Acidic side chains favor water, while hydrophobic ones favor burial, and a binder must accommodate both at this site on a Micrococcales acylphosphatase. The binder here is a nanobody, and each candidate is made from the incumbent, the best design so far. All structures and outcomes are computational estimates; none has been measured.

Target sequence: MIRQRVIVHGRVQAVGFRYSALLEAKRLGVAGWIRNRSDGAVEAEIEGDESSVDAMLGWLDDGPPGADVTSISTTDLEPTGERGFRVTG

Starting nanobody: EVQLLESGGGLVQPGGSLRLSCAASGFIFGYHYMSWVRQAPGKGPEWVSGISANGNKIYYADSVKGRFTISRDNSKNTLYLQMNSLRAEDTAVYYCARESKLSIFEGKLYRGQGTLVTVSS

The predicted pose of the binder on its target:
């Protein structure tokens, strides 16, 4: 189990990013949360086994149709045991 | 387990063409950046080209830009490299590689055994 904080930069708000991420997180079995930031970025924390988190990061770097992800940054966190994935803002 | 199997290499004359394939299994192919890396005899590995998970971001090394085309078919779990206008300096073993953004995969090389491309008159 690993946990990552992820900041997604680009034209990533108002393109259905958080809803699409919710669907992908459920499909991959990834727990955590996602929100819009006031600076225009999307922020998430994602938790799961290494292969599921790696797949989720690959998806986040592309985003849904209509998004233009210019960069992604990640930070290692300690797993919390969180279950489910939610949109928090 | 992650498996990557390259094919399509061979002997070709300068100016010729080859198409490489890489069959992937053991992971969800459509969620991962994929790349081609080559290694000429006696040299270190050289990154050739990369493609994003959904295929909308494509990158090339300057040495191959305009001659090589990377592509993928996520329904077939397959990565491709179309190589045109081949030159002697393109001679190398070509590897399909799975890229990761996770630091815990540093030092883990997810690549196949490679396919040899020889460009010689």
């Amino acid at each position: 189990m690993i946990r990552q904080r992820v900041i997604v930069h680009g034209r990533v708000q108002a393109v259905g990013f958080r809803y699409s991420a919710l669907l992908e997180a459920k499909r991959l079995g990834v727990a955590g949360w996602i929100r819009n930031r006031s600076d225009g970025a999307v922020e998430a924390e994602i938790e799961g086994d290494e292969s599921s988190v790696d797949a989720m990061l690959g998806w986040l770097d592309d985003g849904p149709p209509g998004a233009d992800v210019t960069s992604i940054s990640t930070t290692d966190l300690e797993p919390t045991g969180e279950r489910g994935f939610r949109v928090t803002g | 387990e992650v498996q990557l199997l390259e094919s399509g290499g061979g002997l070709v004359q300068p100016g010729g063409s080859l198409r490489l394939s890489c069959a992937a299994s053991g992971f969800i192919f459509g969620y991962h950046y994929m790349s081609w890396v080559r290694q000429a005899p006696g040299k270190g590995p050289e990154w050739v080209s990369g493609i994003s998970a959904n295929g909308n971001k494509i990158y090339y090394a300057d040495s191959v830009k305009g001659r090589f085309t990377i592509s993928r078919d996520n329904s077939k779990n397959t990565l491709y490299l179309q190589m045109n206008s081949l030159r002697a300096e393109d001679t190398a073993v070509y590897y399909c590689a799975r890229e990761s953004k996770l630091s815990i995969f540093e030092g883990k090389l997810y690549r196949g055994q490679g396919t040899l491309v020889t460009v010689s008159s």

Numbering runs sequentially along each chain, without an antibody scheme. Edited residues always belong to the nanobody, whose binding loops are CDR1, CDR2 and CDR3.

## Candidate 1

In CDR1, Tyr31 hydrogen-bonds to target Glu24 and lies against it, Leu28, Ala55 and Trp59. How would editing tyrosine 31 to isoleucine change engagement?

It weakens predicted engagement, and no reliable pose emerges. Isoleucine remains hydrophobic but probably cannot replace the ring and hydroxyl.

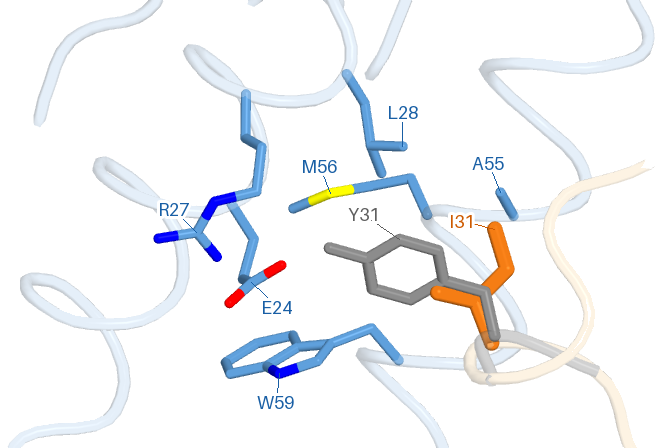
Tyrosine 31 (gray) to isoleucine (orange), overlaid on the earlier pose near target Glu24, Leu28 and Trp59 (blue). Dashes in these pictures mark polar contacts in a single prediction; the discussion ignores those that don't recur across predictions.

## Candidate 2

Beside Tyr31, His32 touches target Asp54 and Ala55, while CDR2's Lys57 hydrogen-bonds to the backbone of target Asp61 and Val69. Would tyrosine 31 to phenylalanine, histidine 32 to phenylalanine and lysine 57 to methionine beat the incumbent?

Probably not; predicted binding falls short, with placement uncertain. All three edits remove hydrogen-bonding groups, so none takes sole blame.

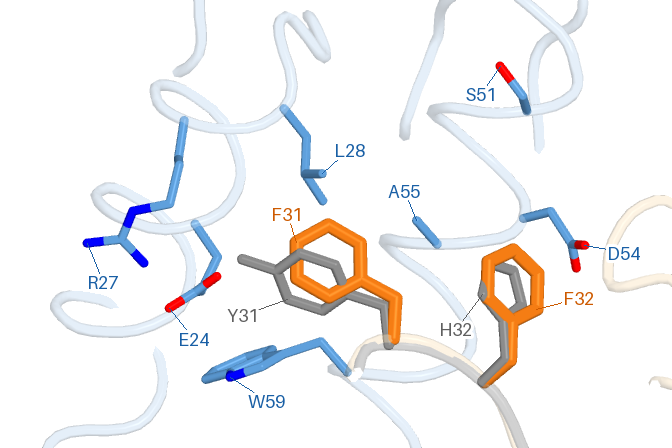
Tyrosine 31 and histidine 32 to phenylalanine, overlaid near target Glu24, Asp54 and Trp59.

## Candidate 3

In CDR3, Lys101 forms a salt bridge with target Asp61 and touches Ile72. Would lysine 101 to arginine be expected to raise or lower binding?

Neither; predicted binding is about the same, and lysine stays. Arginine keeps both partners, plausibly because it also carries a positive charge on a long chain.

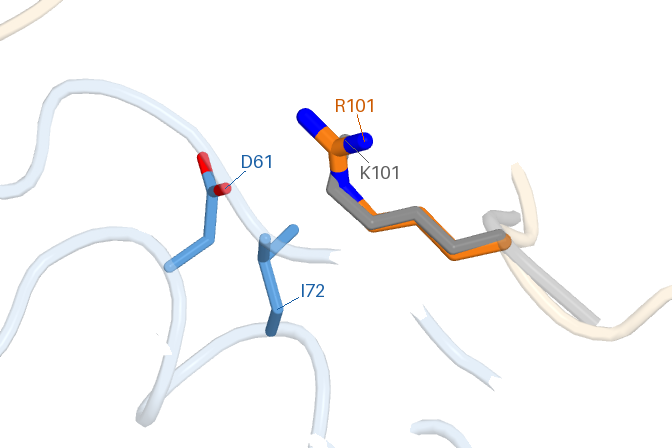
Lysine 101 to arginine, with target Asp61 and Ile72.

## Candidate 4

Tyr31 spans target Glu24 and the hydrophobic patch around Trp59. How would tyrosine 31 to histidine affect engagement?

Modelled engagement weakens, without a dependable pose. The smaller, more polar ring may be unable to serve both partners.

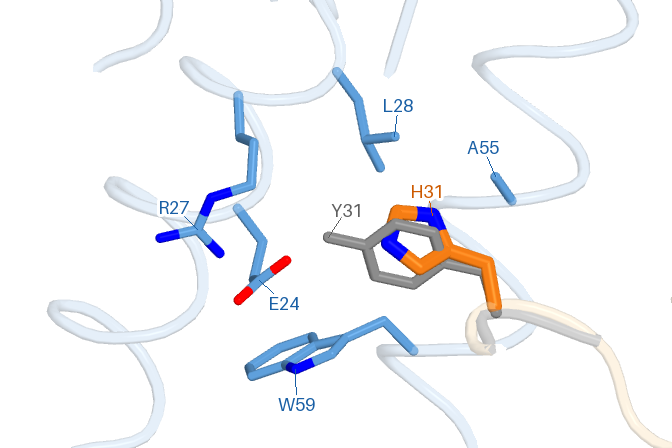
Tyrosine 31 to histidine, overlaid near target Glu24, Leu28 and Trp59.

## Candidate 5

Tyr31 covers that patch, whereas nearby Tyr33 has no steady partner. If built, would a candidate with tyrosine 31 to isoleucine and tyrosine 33 to asparagine outperform the incumbent?

Probably not; it is predicted to fall short, its pose unresolved. Ile31 already fares worse alone, and Asn33 does not rescue it.

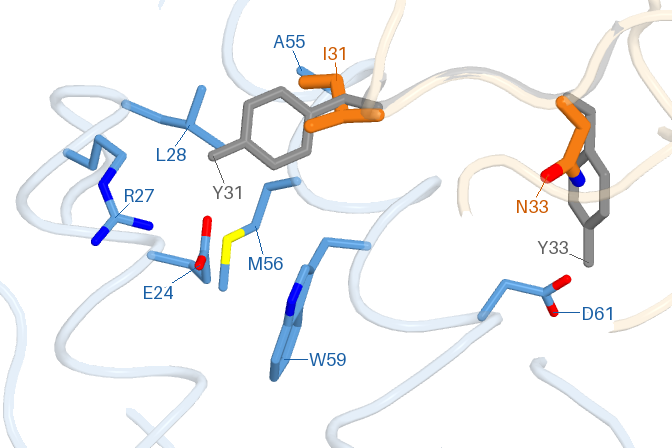
Tyrosine 31 to isoleucine and tyrosine 33 to asparagine, overlaid near target Glu24, Trp59 and Asp61.

## Candidate 6

In CDR3, Ser100 hydrogen-bonds to target Asp54, and Phe105 rests against target Glu50 and Asp54. Should serine 100 to arginine with phenylalanine 105 to asparagine raise or lower binding?

Lower it, by prediction, with no clear placement. Arginine's charge suits these acids, but its bulk may not fit; Asn105 could also contribute.

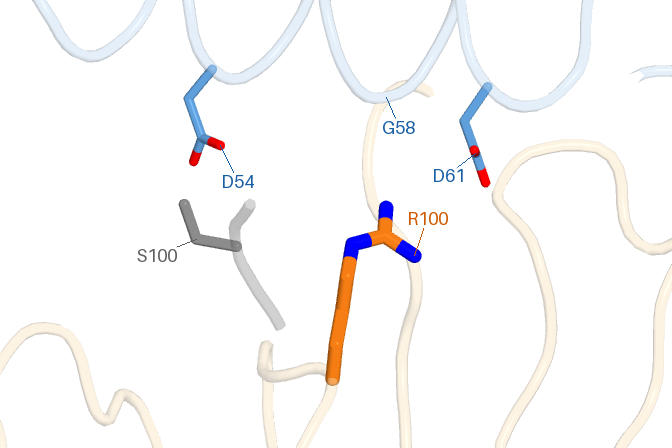
Serine 100 to arginine, overlaid near target Asp54, Gly58 and Asp61.

## Candidate 7

CDR3's Leu102 nestles among target Ile2, Gln4, Val53, Asp54 and Leu57. How would leucine 102 to asparagine change engagement?

Computed engagement weakens, and the pose becomes uncertain. A polar amide probably suits this largely hydrophobic patch poorly.

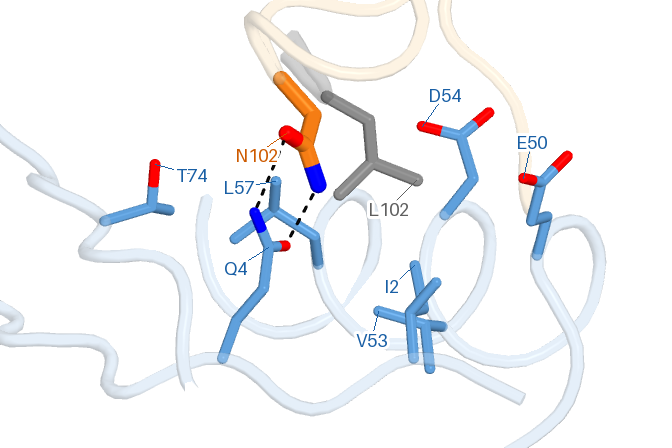
Leucine 102 to asparagine, with target Ile2, Val53 and Leu57.

## Candidate 8

CDR1's Ile28 grazes target Leu28, His32 meets target Asp54 and Ala55, and Lys57 bonds to target backbone. Would isoleucine 28 to threonine, histidine 32 to phenylalanine and lysine 57 to glutamate beat the incumbent?

Probably not; predicted binding drops, with no trustworthy pose. Target Asp61 and Asp62 may repel the glutamate, although its effect is not isolated.

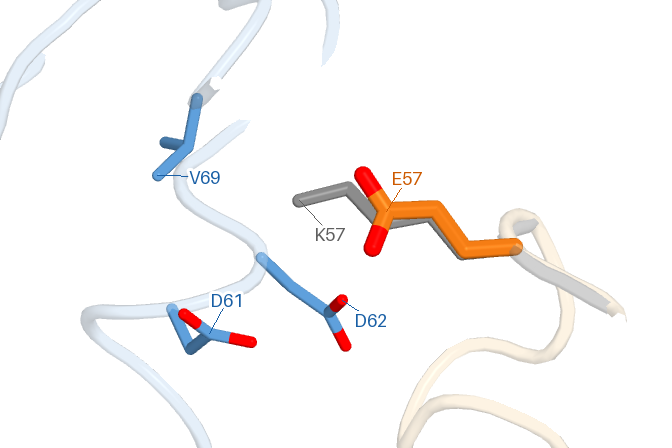
Lysine 57 to glutamate, overlaid near target Asp61, Asp62 and Val69.

## Candidate 9

Ser100 and Phe105 both contact target Asp54. Would serine 100 to glycine with phenylalanine 105 to arginine raise or lower predicted binding?

Lower it, most likely, and placement is unresolved. Losing serine's hydrogen bond is a possible cause shared with candidate 6, but both also alter position 105.

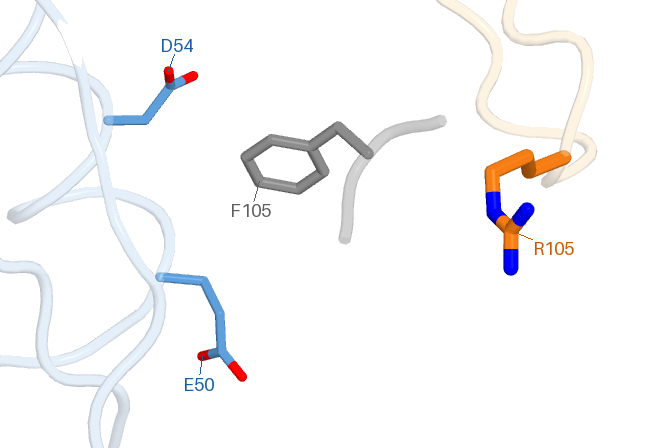
Phenylalanine 105 to arginine, overlaid near target Glu50 and Asp54.

## Candidate 10

Tyr31 and His32 lie against the target's helices, and the backbone of CDR2's Ala53 bonds to target Asp62. How would tyrosine 31 to leucine, histidine 32 to tyrosine and alanine 53 to arginine change engagement?

They weaken modelled engagement, leaving no reliable pose. Losing Tyr31 could suffice, so little follows about the other edits.

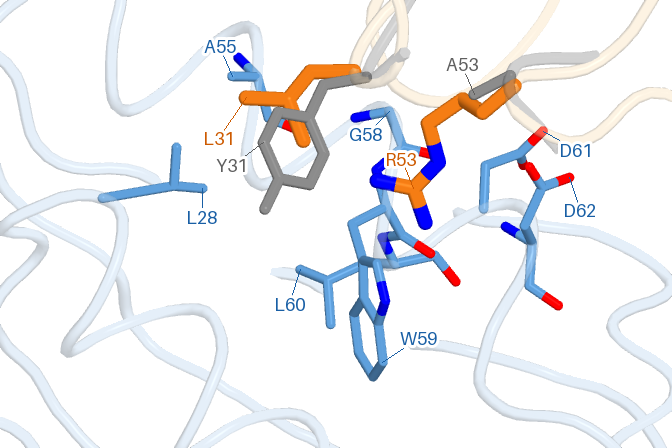
Tyrosine 31 to leucine and alanine 53 to arginine, overlaid near target Leu28, Trp59 and Asp62.

## Candidate 11

Phe105 holds a nonpolar ring against target Glu50 and Asp54. Would phenylalanine 105 to proline beat the incumbent?

Most likely, yes, by a large predicted margin, and the edit is kept. Proline makes no steady contact, but the nanobody shifts. Its Ile28 now meets target Ala55, its His32 hydrogen-bonds to Asp54, and its Lys57 forms a salt bridge with Asp62. Binder Ser52 and Asn54 lose their bonds to target Asp62. Proline's restricted backbone may reshape CDR3, or removing the ring may free the acids.

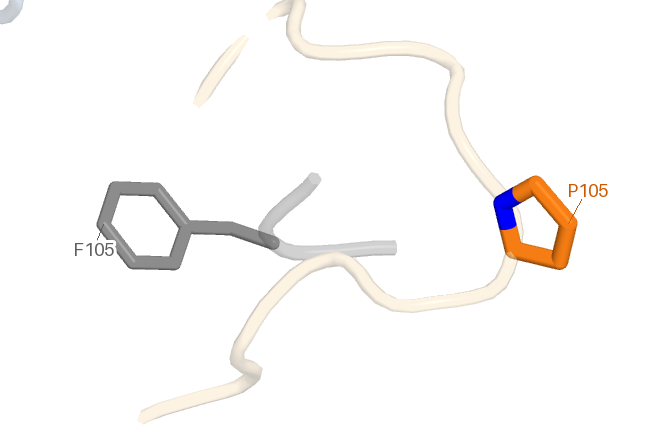
Phenylalanine 105 to proline, with the old binder overlaid on the new pose.

## Candidate 12

Ile28 now touches target Ala55, while Lys101 lies along target Val69 to Ser71 and makes backbone bonds with Asp61 and Ile72. Should isoleucine 28 to proline with lysine 101 to arginine raise or lower binding?

Lower it sharply, the prediction says. Pro28 only brushes target Ala55, and Arg101 leaves the strand for target Asp54 and Leu57, forming a salt bridge with Asp61. The pose shifts, losing the His32 bond and Lys57 salt bridge, which may explain the drop.

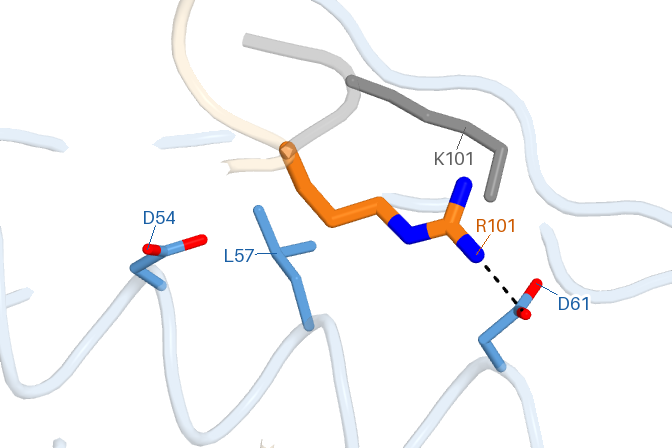
Lysine 101 to arginine, overlaid in the new pose with target Asp54, Leu57 and Asp61.

## Candidate 13

Leu102 now rests on target Ile72 and Ser73; CDR3's Glu106 has no lasting contact. How would leucine 102 to glycine with glutamate 106 to asparagine change engagement?

Predicted engagement weakens greatly, without a dependable pose. Lost leucine packing is the likelier cause, though the edits are not separated.

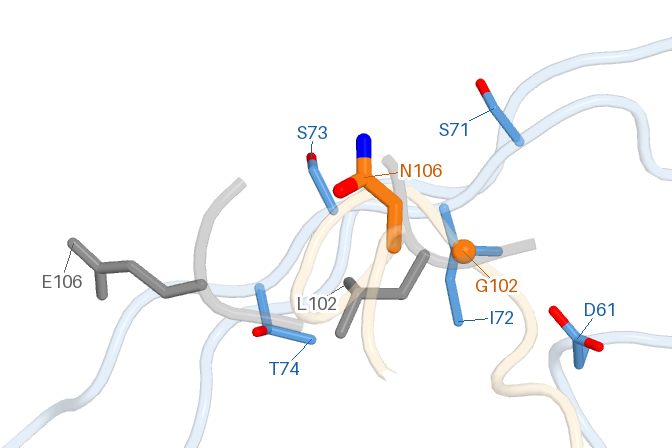
Leucine 102 to glycine and glutamate 106 to asparagine, overlaid near target Ile72 and Ser73.

## Candidate 14

Tyr31 still bonds to target Glu24 and covers Leu28, Ala55 and Trp59. Would tyrosine 31 to asparagine outperform the incumbent?

Probably not; computed binding falls far short, and placement is uncertain. Asparagine can hydrogen-bond but presumably lacks the necessary reach and surface.

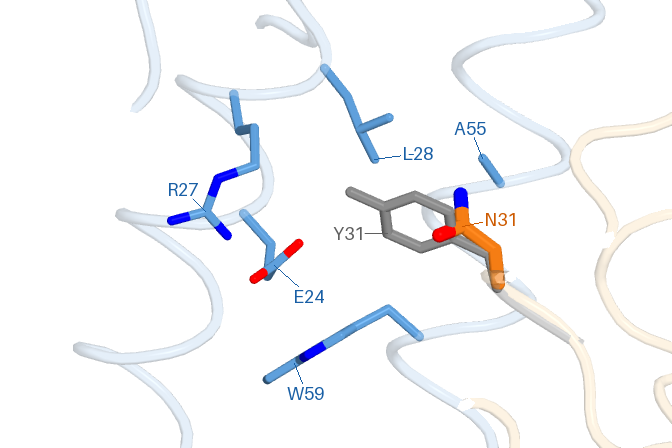
Tyrosine 31 to asparagine, overlaid near target Glu24, Leu28 and Trp59.

## Candidate 15

CDR1's Phe27 and CDR3's Glu99 skim target Asp54 and Asp61 respectively, while Leu102 contacts the target strand. Would phenylalanine 27 to isoleucine, glutamate 99 to aspartate and leucine 102 to serine raise or lower predicted binding?

Lower it substantially, leaving the pose unresolved. Small, polar serine probably sacrifices packing, although its companions may also matter.

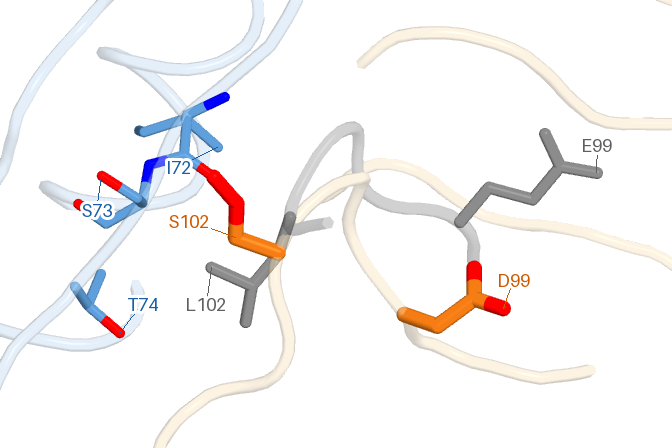
Leucine 102 to serine and glutamate 99 to aspartate, with target Ile72, Ser73 and Thr74.

## Candidate 16

Phe27 grazes target Asp54, Ile28 meets target Ala55, and Leu102 touches target Ile72 and Ser73. How would phenylalanine 27 to isoleucine, isoleucine 28 to proline and leucine 102 to isoleucine change engagement?

Modelled engagement weakens greatly, with no clear placement. Position 102 stays hydrophobic, so suspicion falls on the CDR1 edits, which might distort the loop carrying Tyr31.

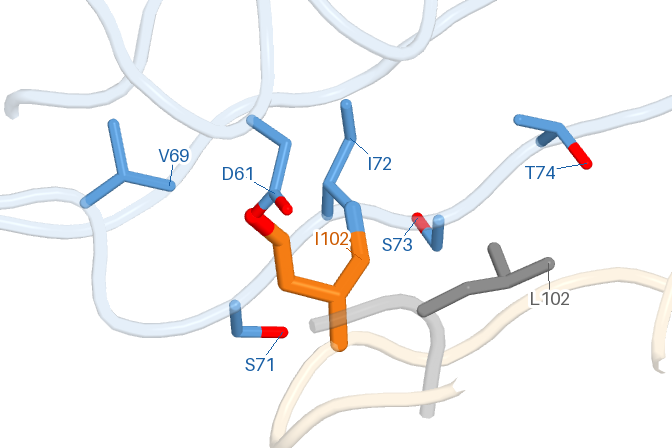
Leucine 102 to isoleucine, with target Ile72, Ser73 and Thr74.

## Candidate 17

Ala53 in CDR2 and Ile104 and Glu106 in CDR3 currently lack steady target partners. Would alanine 53 to asparagine, isoleucine 104 to glycine and glutamate 106 to glycine beat the incumbent?

Most likely, yes; predicted binding improves, and all three carry forward. Asn53 touches target Asp62, and binder Lys57 gains a bond to target Ala67's backbone. Shedding a negative charge near an acidic target may also help, but credit cannot be divided.

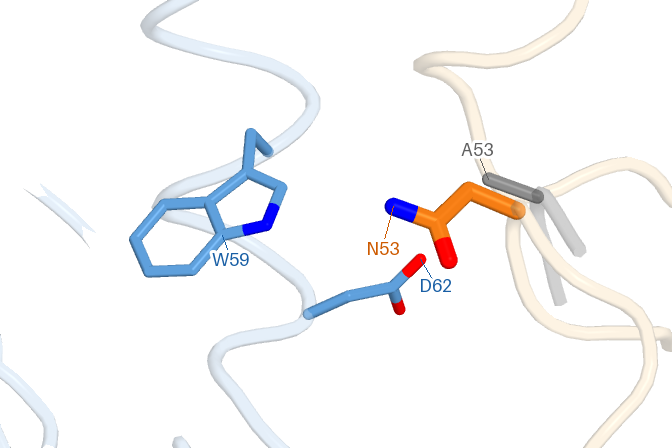
Alanine 53 to asparagine, with target Trp59 and Asp62.

## Candidate 18

CDR1's Tyr33 still makes no persistent contact. Would tyrosine 33 to serine be expected to raise or lower binding?

Raise it, by prediction, making this the incumbent. Ser33 hydrogen-bonds to target Asp62, and binder His32 settles against target Gly58. The smaller side chain probably permits a closer fit.

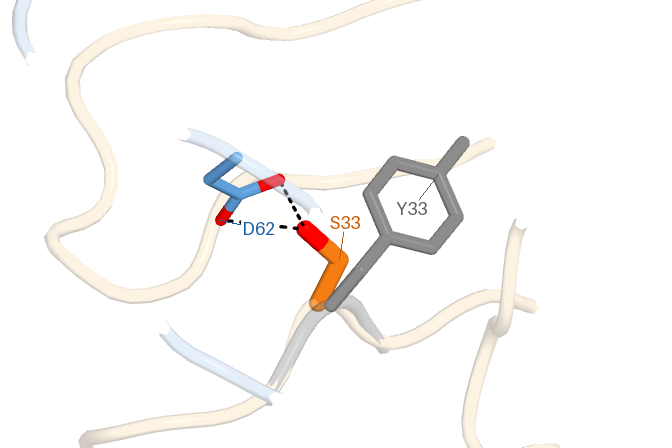
Tyrosine 33 to serine, with target Asp62.

## Candidate 19

Asn53 now hydrogen-bonds to target Asp62, and Leu102 lies along target Ile72 to Thr74. How would asparagine 53 to arginine with leucine 102 to isoleucine change engagement?

Predicted engagement strengthens, and both are kept. Arg53 forms a salt bridge with target Asp62, leans on Trp59 and bonds to Gly63's backbone. Ile102 contacts target Leu57, Ile72 and Thr74. Target Asp62 also gains a salt bridge with binder Lys57 but loses its bond to binder Ser33. Charge pairing and hydrophobic fit may both contribute.

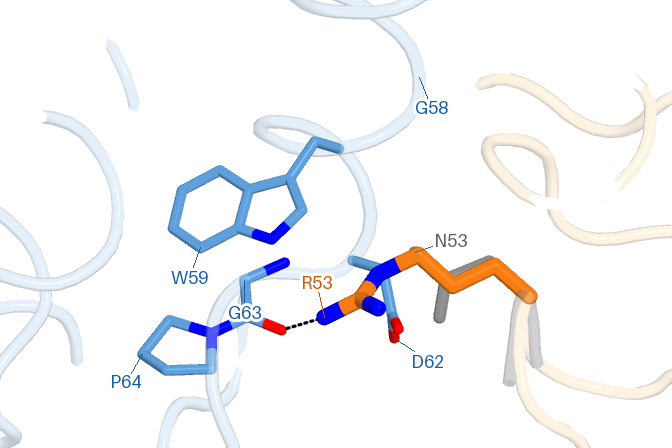
Asparagine 53 to arginine, with target Trp59, Asp62 and Gly63.

## What the predictions favor

Candidate 19 is the best overall, with predicted binding far above the start.

Its sequence: EVQLLESGGGLVQPGGSLRLSCAASGFIFGYHSMSWVRQAPGKGPEWVSGISRNGNKIYYADSVKGRFTISRDNSKNTLYLQMNSLRAEDTAVYYCARESKISGPGGKLYRGQGTLVTVSS

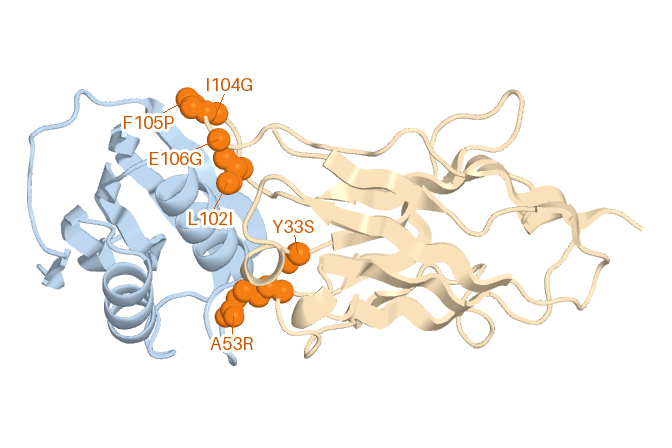
The final complex, with target pale blue, binder pale orange and side chains differing from the start as orange spheres.

The predictions favor tyrosine at binder position 31, reaching target Glu24 while covering Leu28, Ala55 and Trp59. Every candidate replacing it fares worse. The target's acids suit cations and hydrogen-bond donors: binder His32 and Arg98 for Asp54, Lys101 for Asp61, and Arg53 and Lys57 for Asp62.

Along the target strand, they favor leucine or isoleucine at binder position 102, flanked by backbone hydrogen bonds from Lys101 and Ser103. Proline at 105, which ultimately contacts target Thr74 and Asp76, and a small serine at 33 each help as single edits.

They disfavor small or polar residues at 102. Combined edits also suggest, less firmly, avoiding proline at 28, glutamate at 57 and replacement of Phe27 or Ser100. Added positive charge seems useful only where the pose can accommodate it.